# Tuning a nanobody against bacterial acyl carrier protein

Target, a bacterial acyl carrier protein: MADFEKIKSIIVEQLGVDESEVNIDAHFINDLGADSLDTVELVMALEEEFGVEISDEIAEKIQTVGDVIKHIDSLKQ

Starting nanobody: QVQLVESGGGLVQAGGSLRLSCAASGIIFSRFTMAWYRQDPGKQRALVARIYIRGKTDYDDSVKGRFTISRDNAKNTVHLQMNSLKPEDTAVYYCNAERIVNDLDYWGQGTQVTVSS

In silico complex, binder last:
């Protein structure tokens, strides 16, 4: 999907991980090595790229790459 | 206005070393992936080394172990330390700043590196 590939590219850029590590089930903290600052910056980068607002409530529920895709898709209609 | 200004190129004998520098202005430097590319005559630019926002590095296999990319976010500079230079390293080297968010992509004007045998 175009959204998945773009989201993956942003994750690689923001976190400095290998593309092969970024899959639907990958956990940002446990699998991709993100800390809390990384997570905040990633959410901001995604908001900027997709023109959406990710509420703190939604951001708190995001743990995996799949979570990000799900919420961005829902915010885009 | 975005500017990337390379320096440190020149003529060096095989086995020698050069240190390339790139000073960036007009961007929030810490938000950009920085890279060095090279262009051989008649060919497209090819990646030499990349340094990500968090400091992870990637190198082309031909330079791995000989070249080291580094960044100094306080000074808005990226460097390429080039050791054990070979004649095949002769090329124009370009500084690149990229941010996937909003497809930002900036280039310097290039600096010539010539390695004589």
């Amino acid at each position: 999907m175009a959204d998945f590939e773009k989201i993956k590219s942003i994750i690689v850029e923001q976190l400095g991980v290998d593309e092969s590590e970024v899959n639907i089930d990958a956990h940002f903290i446990n699998d991709l090595g993100a800390d809390s600052l990384d997570t905040v910056e990633l959410v901001m980068a995604l908001e900027e790229e997709f023109g959406v607002e990710i509420s703190d409530e939604i951001a708190e529920k995001i743990q995996t790459v799949g979570d990000v895709i799900k919420h961005i898709d829902s915010l885009k209609q | 206005q975005v500017q990337l200004v390379e320096s440190g190129g020149g003529l060096v004998q095989a086995g020698g070393s050069l240190r390339l520098s790139c000073a960036a202005s007009g961007i929030i430097f810490s938000r950009f992936t920085m890279a060095w590319y090279r262009q051989d005559p008649g060919k497209q630019r090819a990646l030499v080394a990349r340094i990500y926002i968090r400091g992870k590095t990637d190198y082309d296999d031909s330079v791995k172990g000989r070249f080291t990319i580094s960044r100094d976010n306080a000074k808005n500079t990226v460097h390429l330390q080039m050791n054990s230079l070979k004649p095949e390293d002769t090329a124009v080297y370009y500084c690149n700043a990229e941010r996937i968010v909003n497809d930002l992509d900036y280039w310097g004007q290039g600096t010539q590196v010539t390695v004589s045998s």

The target site is largely acidic, with helical residues from Lys6 to Leu15, a loop from Gly16 to Asp18, and helical Asp38, Ala45, Glu48 and Glu49. All structures and binding outcomes here come from computation, not from experiment.

Numbering is sequential along each chain. Mutations are always in the nanobody, and the contacts named for them are target residues. Each variant is built on and compared with the reference, the best design so far.

## CDR2 and the flanking loops

Problem: Lys56 in CDR2 packs on Gly16 and forms a salt bridge with Asp18, while Asp103 in CDR3 pairs with Lys6. Does K56S+D103M weaken or strengthen predicted binding?

Solution: It weakens it, and no reliable pose emerges. Losing two charge pairs is a plausible cause, though their shares cannot be separated.

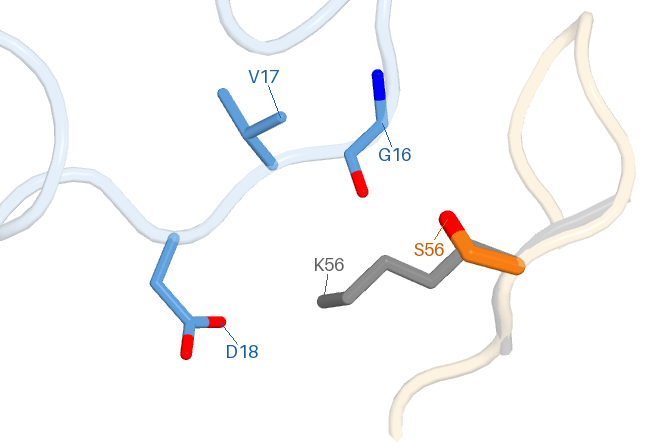
K56S laid onto the reference pose near target Gly16, Val17 and Asp18, with the old side chain gray, the new one orange and target residues blue. The close-ups each come from a single predicted structure, whose polar contacts are dashed; the description keeps to bonds found in a majority of the models.

Problem: In CDR2, Ile53 grazes Glu13 and Gln14. Arg54 touches Leu15, pairs with Asp38 and hydrogen-bonds to the Leu15 and Gly33 backbones. Lys56 pairs with Asp18. What happens to predicted affinity with I53L+R54K+K56R?

Solution: It rises, and this variant becomes the reference. Leu53 packs against Glu13 and Gln14, Lys54 keeps the salt bridge but loses the backbone bonds, and Arg56 adds a bond to the Val17 backbone. Nanobody Thr33 gains one to Glu13. The trio probably fits more snugly while preserving both positive charges.

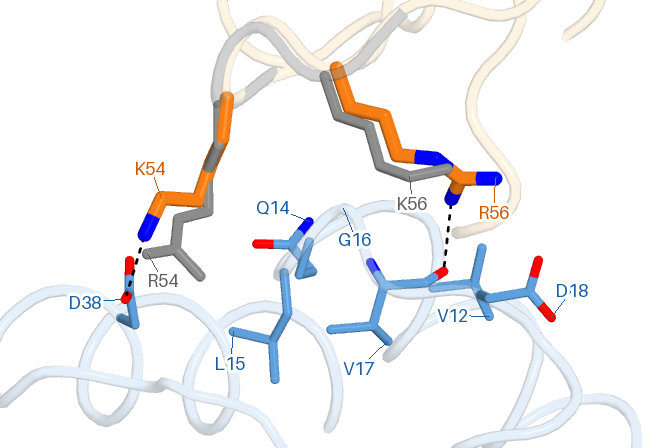
R54K and K56R near target Leu15, Val17, Asp18 and Asp38.

Problem: Leu53 rests on Glu13 and Gln14, Arg56 holds the Gly16–Asp18 loop, and Asp103 pairs with Lys6. Does L53Y+R56P+D103P compromise predicted binding?

Solution: Yes, severely, leaving no dependable pose. The prolines remove two charged side chains and may also distort their loops.

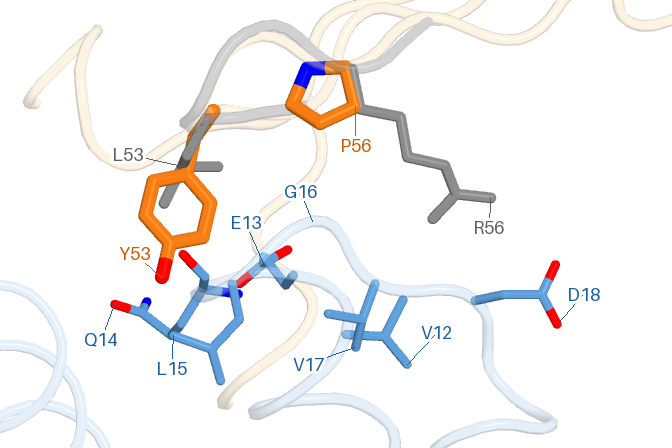
L53Y and R56P laid onto the reference pose near target Glu13 to Asp18.

Problem: Phe32 in CDR1 has no lasting contact, Leu53 lies against Glu13 and Gln14, and Asn102 in CDR3 hydrogen-bonds to Glu48 and Glu49. Does F32M+L53N+N102G weaken or strengthen modelled binding?

Solution: It weakens it greatly, and the pose is uncertain. Asparagine offers less nonpolar surface than leucine, and glycine may loosen CDR3.

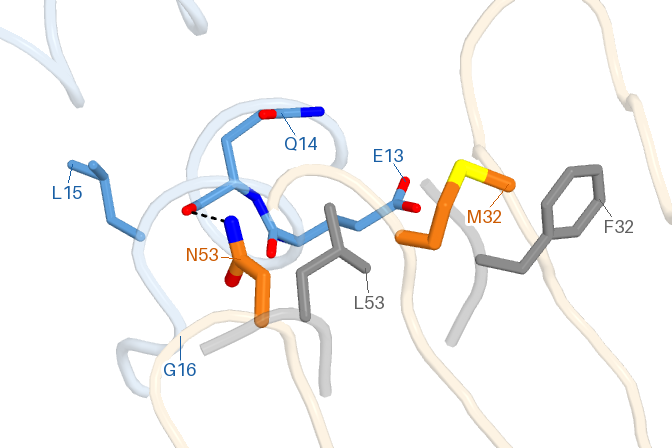
L53N and F32M near target Glu13 to Gly16.

## CDR3 and the helical face

Problem: Ile100 in CDR3 packs on Ser9, Ile10 and Glu13, and its backbone bonds to Glu13. Leu53 also touches Glu13. What happens to computed affinity with L53Y+I100N?

Solution: It falls sharply, with no trustworthy pose. Tyrosine may crowd the helix, or asparagine may be too polar beside Ile10.

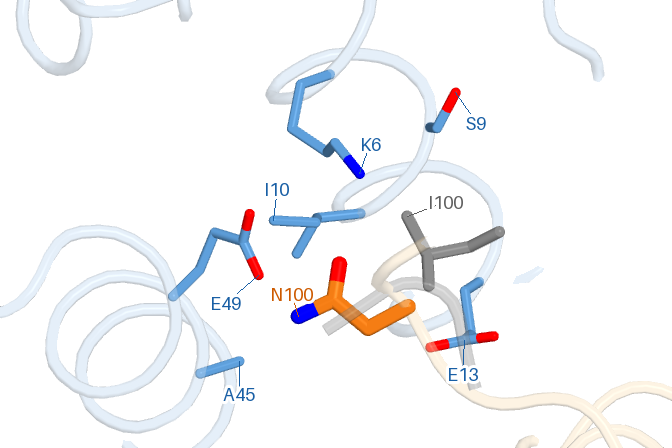
I100N laid onto the reference pose near target Ser9, Ile10 and Glu13.

Problem: Leu53 and Ile100 both pack against Glu13. Does L53R+I100K compromise predicted binding?

Solution: Yes, heavily, and the model finds no convincing pose. Positive charge might seem to suit an acidic target, but these long side chains may not fit where compact nonpolar ones sit.

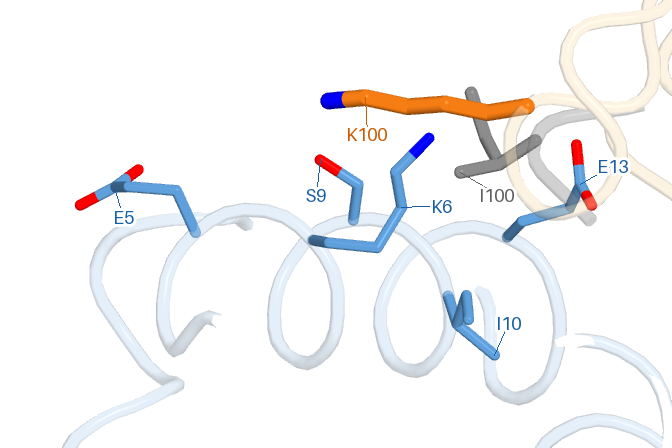
I100K laid onto the reference pose near target Lys6, Ser9, Ile10 and Glu13.

Problem: Tyr52 in CDR2 packs on Val12 in the reference, and Asn102 hydrogen-bonds to Glu48 and, through its backbone, Glu49. Does Y52F+N102H weaken or strengthen predicted binding?

Solution: It strengthens it, and both mutations carry forward. Phe52 stays on Val12, His102 keeps both bonds while adding packing on Glu48, and Arg56 gains a bond to the Gly16 backbone. Histidine's ring may help by combining polarity with surface area, but neither mutation is tested alone.

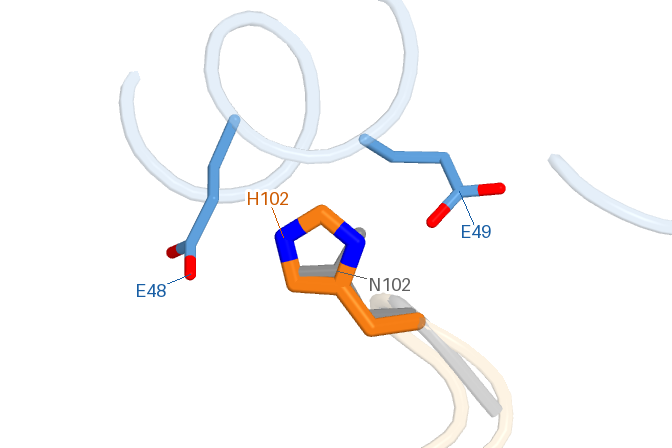
N102H near target Glu48 and Glu49.

Problem: Arg56 bonds to the Gly16 and Val17 backbones, Arg99 in CDR3 pairs with Glu48, and Ile100 sits against Ser9, Ile10 and Glu13. What happens to expected affinity with R56W+R99Y+I100R?

Solution: It drops steeply, and no pose is credible. Aromatic rings probably cannot replace the arginines' polar contacts, and position 100 also grows.

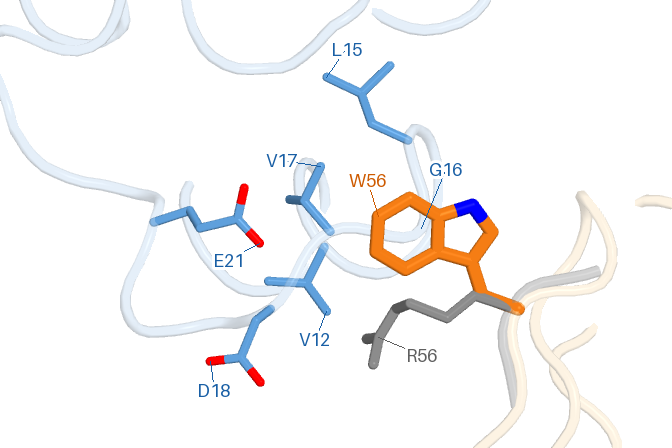
R56W laid onto the reference pose near target Gly16, Val17 and Asp18.

Problem: Ile100 touches Ile10, Val101 packs among Ile10, Ala45, Glu48 and Glu49, and His102 bonds to both those glutamates. Does I100Q+V101M+H102Y compromise modelled binding?

Solution: Yes, badly, with the pose left unresolved. Three consecutive longer side chains may keep CDR3 from settling between the helices.

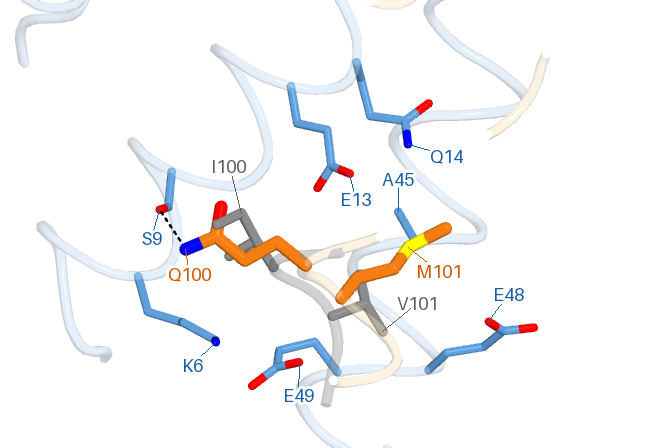
V101M and I100Q near target Ser9, Glu13, Ala45 and Glu49.

## Around target Glu13

Problem: Thr33 in CDR1 and the Ile100 backbone both hydrogen-bond to Glu13. Does T33F+I100Y weaken or strengthen computed binding?

Solution: It weakens it greatly, and no clear pose results. Phenylalanine lacks threonine's hydroxyl, and two rings could crowd Glu13.

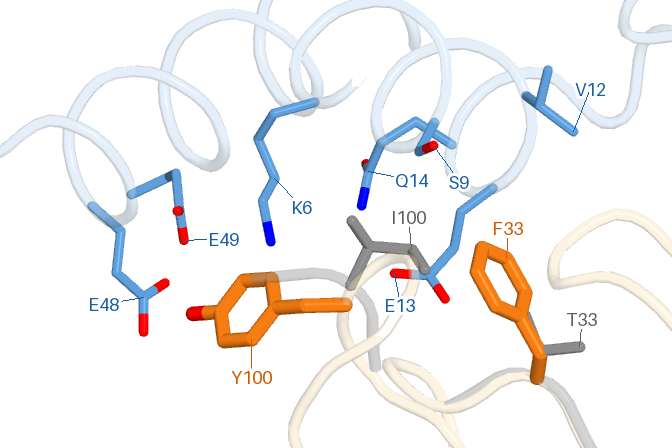
I100Y and T33F laid onto the reference pose near target Ser9, Val12 and Glu13.

Problem: Thr33 bonds to Glu13, and Ile100 packs on the same helix. What happens to predicted affinity with T33R+I100N?

Solution: It falls a long way, without a reliable pose. Arginine could pair with glutamate in principle, but it may be too long here, or Asn100 may be responsible.

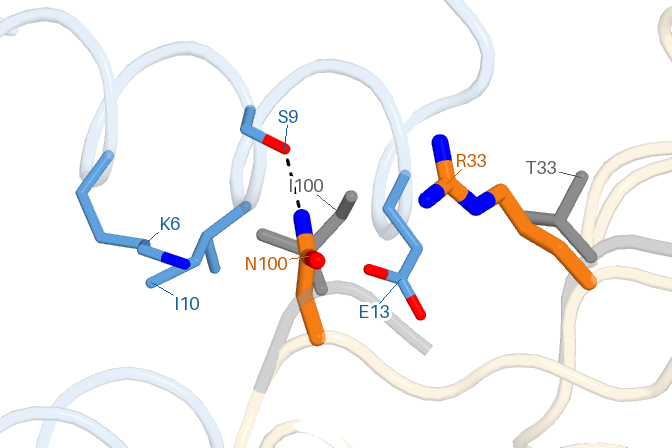
I100N and T33R near target Lys6, Ser9, Ile10 and Glu13.

Problem: Ile100 packs on Ser9, Ile10 and Glu13, with a backbone bond to Glu13. Does I100A compromise predicted binding?

Solution: No, it is a large improvement and gives the new reference. Ala100 still packs on Ser9 and Ile10, and its backbone now bonds to Lys6 as well as Glu13. A small side chain probably lets the loop lie closer to the helix. That fits the losses with larger residues here, although all of those came with other mutations.

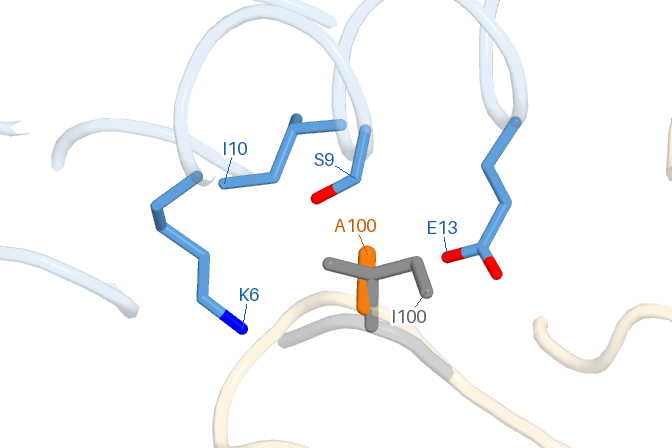
I100A near target Lys6, Ser9, Ile10 and Glu13.

Problem: Thr33 bonds to Glu13, and Phe52 rests on neighboring Val12. Does T33L+F52W weaken or strengthen modelled binding?

Solution: It weakens it sharply, and the pose is undetermined. Leucine cannot supply the side-chain hydrogen bond, and tryptophan may be too broad.

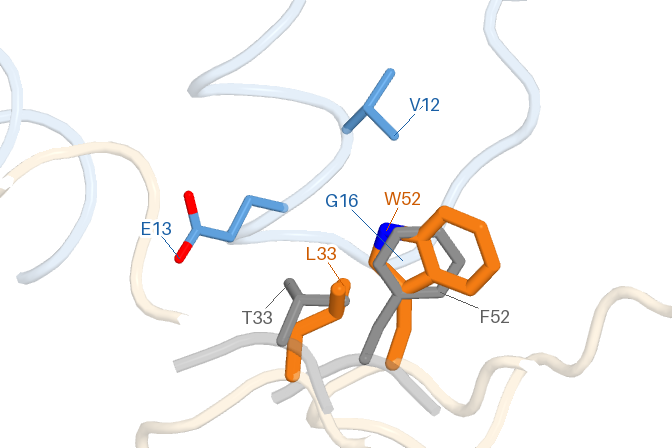
F52W and T33L near target Val12, Glu13 and Gly16.

## Packing and charge along CDR2 and CDR3

Problem: Leu53 packs on Glu13 and Gln14, while Lys54 touches Leu15 and pairs with Asp38. What happens to computed affinity with L53R+K54F?

Solution: It drops heavily, with no dependable pose. Shifting the positive charge by one position likely costs both leucine's packing and the Asp38 salt bridge.

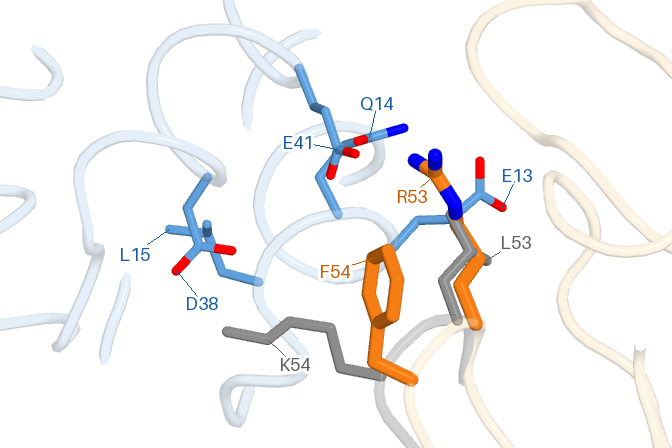
K54F and L53R laid onto the reference pose near target Glu13, Leu15 and Asp38.

Problem: Phe52 packs on Val12. Does F52R compromise predicted binding?

Solution: Yes, severely. Arg52 only brushes Val12 and Gly16, and the bonds from Thr33 to Glu13 and from Arg56 to Val17 disappear. An aromatic ring, whether tyrosine's or phenylalanine's, seems to suit this nonpolar spot and steady nearby contacts.

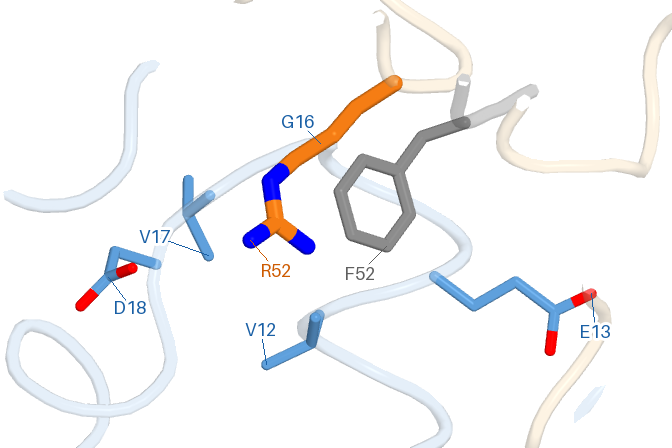
F52R near target Val12, Glu13, Gly16 and Val17.

Problem: Val101 nestles among Ile10, Ala45, Glu48 and Glu49. Does V101Y weaken or strengthen predicted binding?

Solution: It weakens it greatly, leaving no convincing pose. This single mutation suggests that the space between the helices is too tight for tyrosine, in keeping with the loss in the variant carrying Met101.

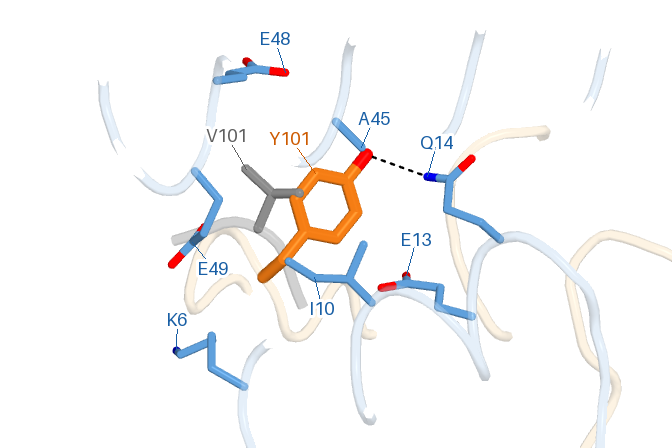
V101Y near target Ile10, Ala45, Glu48 and Glu49.

Problem: Arg56 bonds to the Gly16 and Val17 backbones, and Arg99 pairs with Glu48. What happens to expected affinity with R56S+R99L?

Solution: It falls steeply, and no pose can be trusted. Serine probably cannot reach the loop, and leucine cannot form the salt bridge.

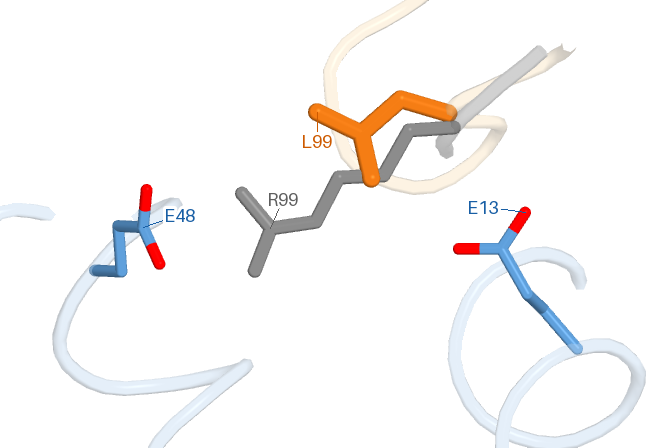
R99L laid onto the reference pose near target Glu13 and Glu48.

## The whole interface

The best design carries Y52F+I53L+R54K+K56R+I100A+N102H. Its predicted binding is far better than the starting nanobody's, and its interface is modelled with confidence.

Final nanobody: QVQLVESGGGLVQAGGSLRLSCAASGIIFSRFTMAWYRQDPGKQRALVARIFLKGRTDYDDSVKGRFTISRDNAKNTVHLQMNSLKPEDTAVYYCNAERAVHDLDYWGQGTQVTVSS

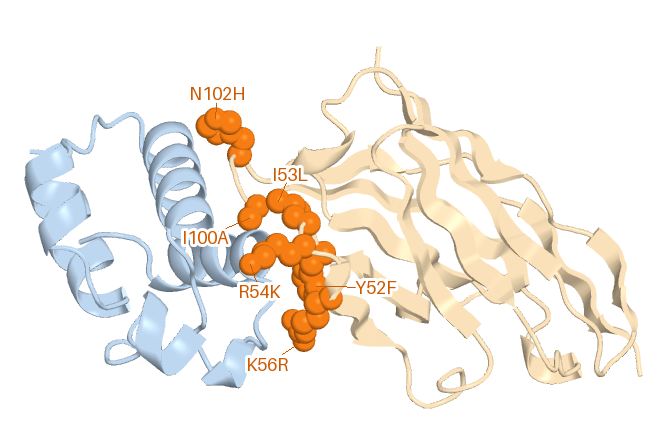
The final complex, with the target pale blue, the nanobody pale orange and the changed side chains as orange spheres.

The predictions favor a compact CDR3 against the target's helices, with alanine at 100 on Ser9 and Ile10, and valine at 101 between Ile10 and Ala45. They also favor an aromatic ring at 52 on Val12, and single mutations support all three preferences.

Evidence elsewhere comes from combined mutations. The favored design has leucine at 53 against Glu13 and Gln14, threonine at 33 bonding to Glu13, and histidine at 102 against Glu48 and Glu49. Its charges have specific partners: Lys54 with target Asp38, Arg99 with Glu48, and Asp103 with Lys6, while Arg56 bonds to the target's loop backbone.

The predictions argue against bulk at 100 or 101, against stripping these polar contacts, and against putting positive charge at packing positions simply because the target is acidic.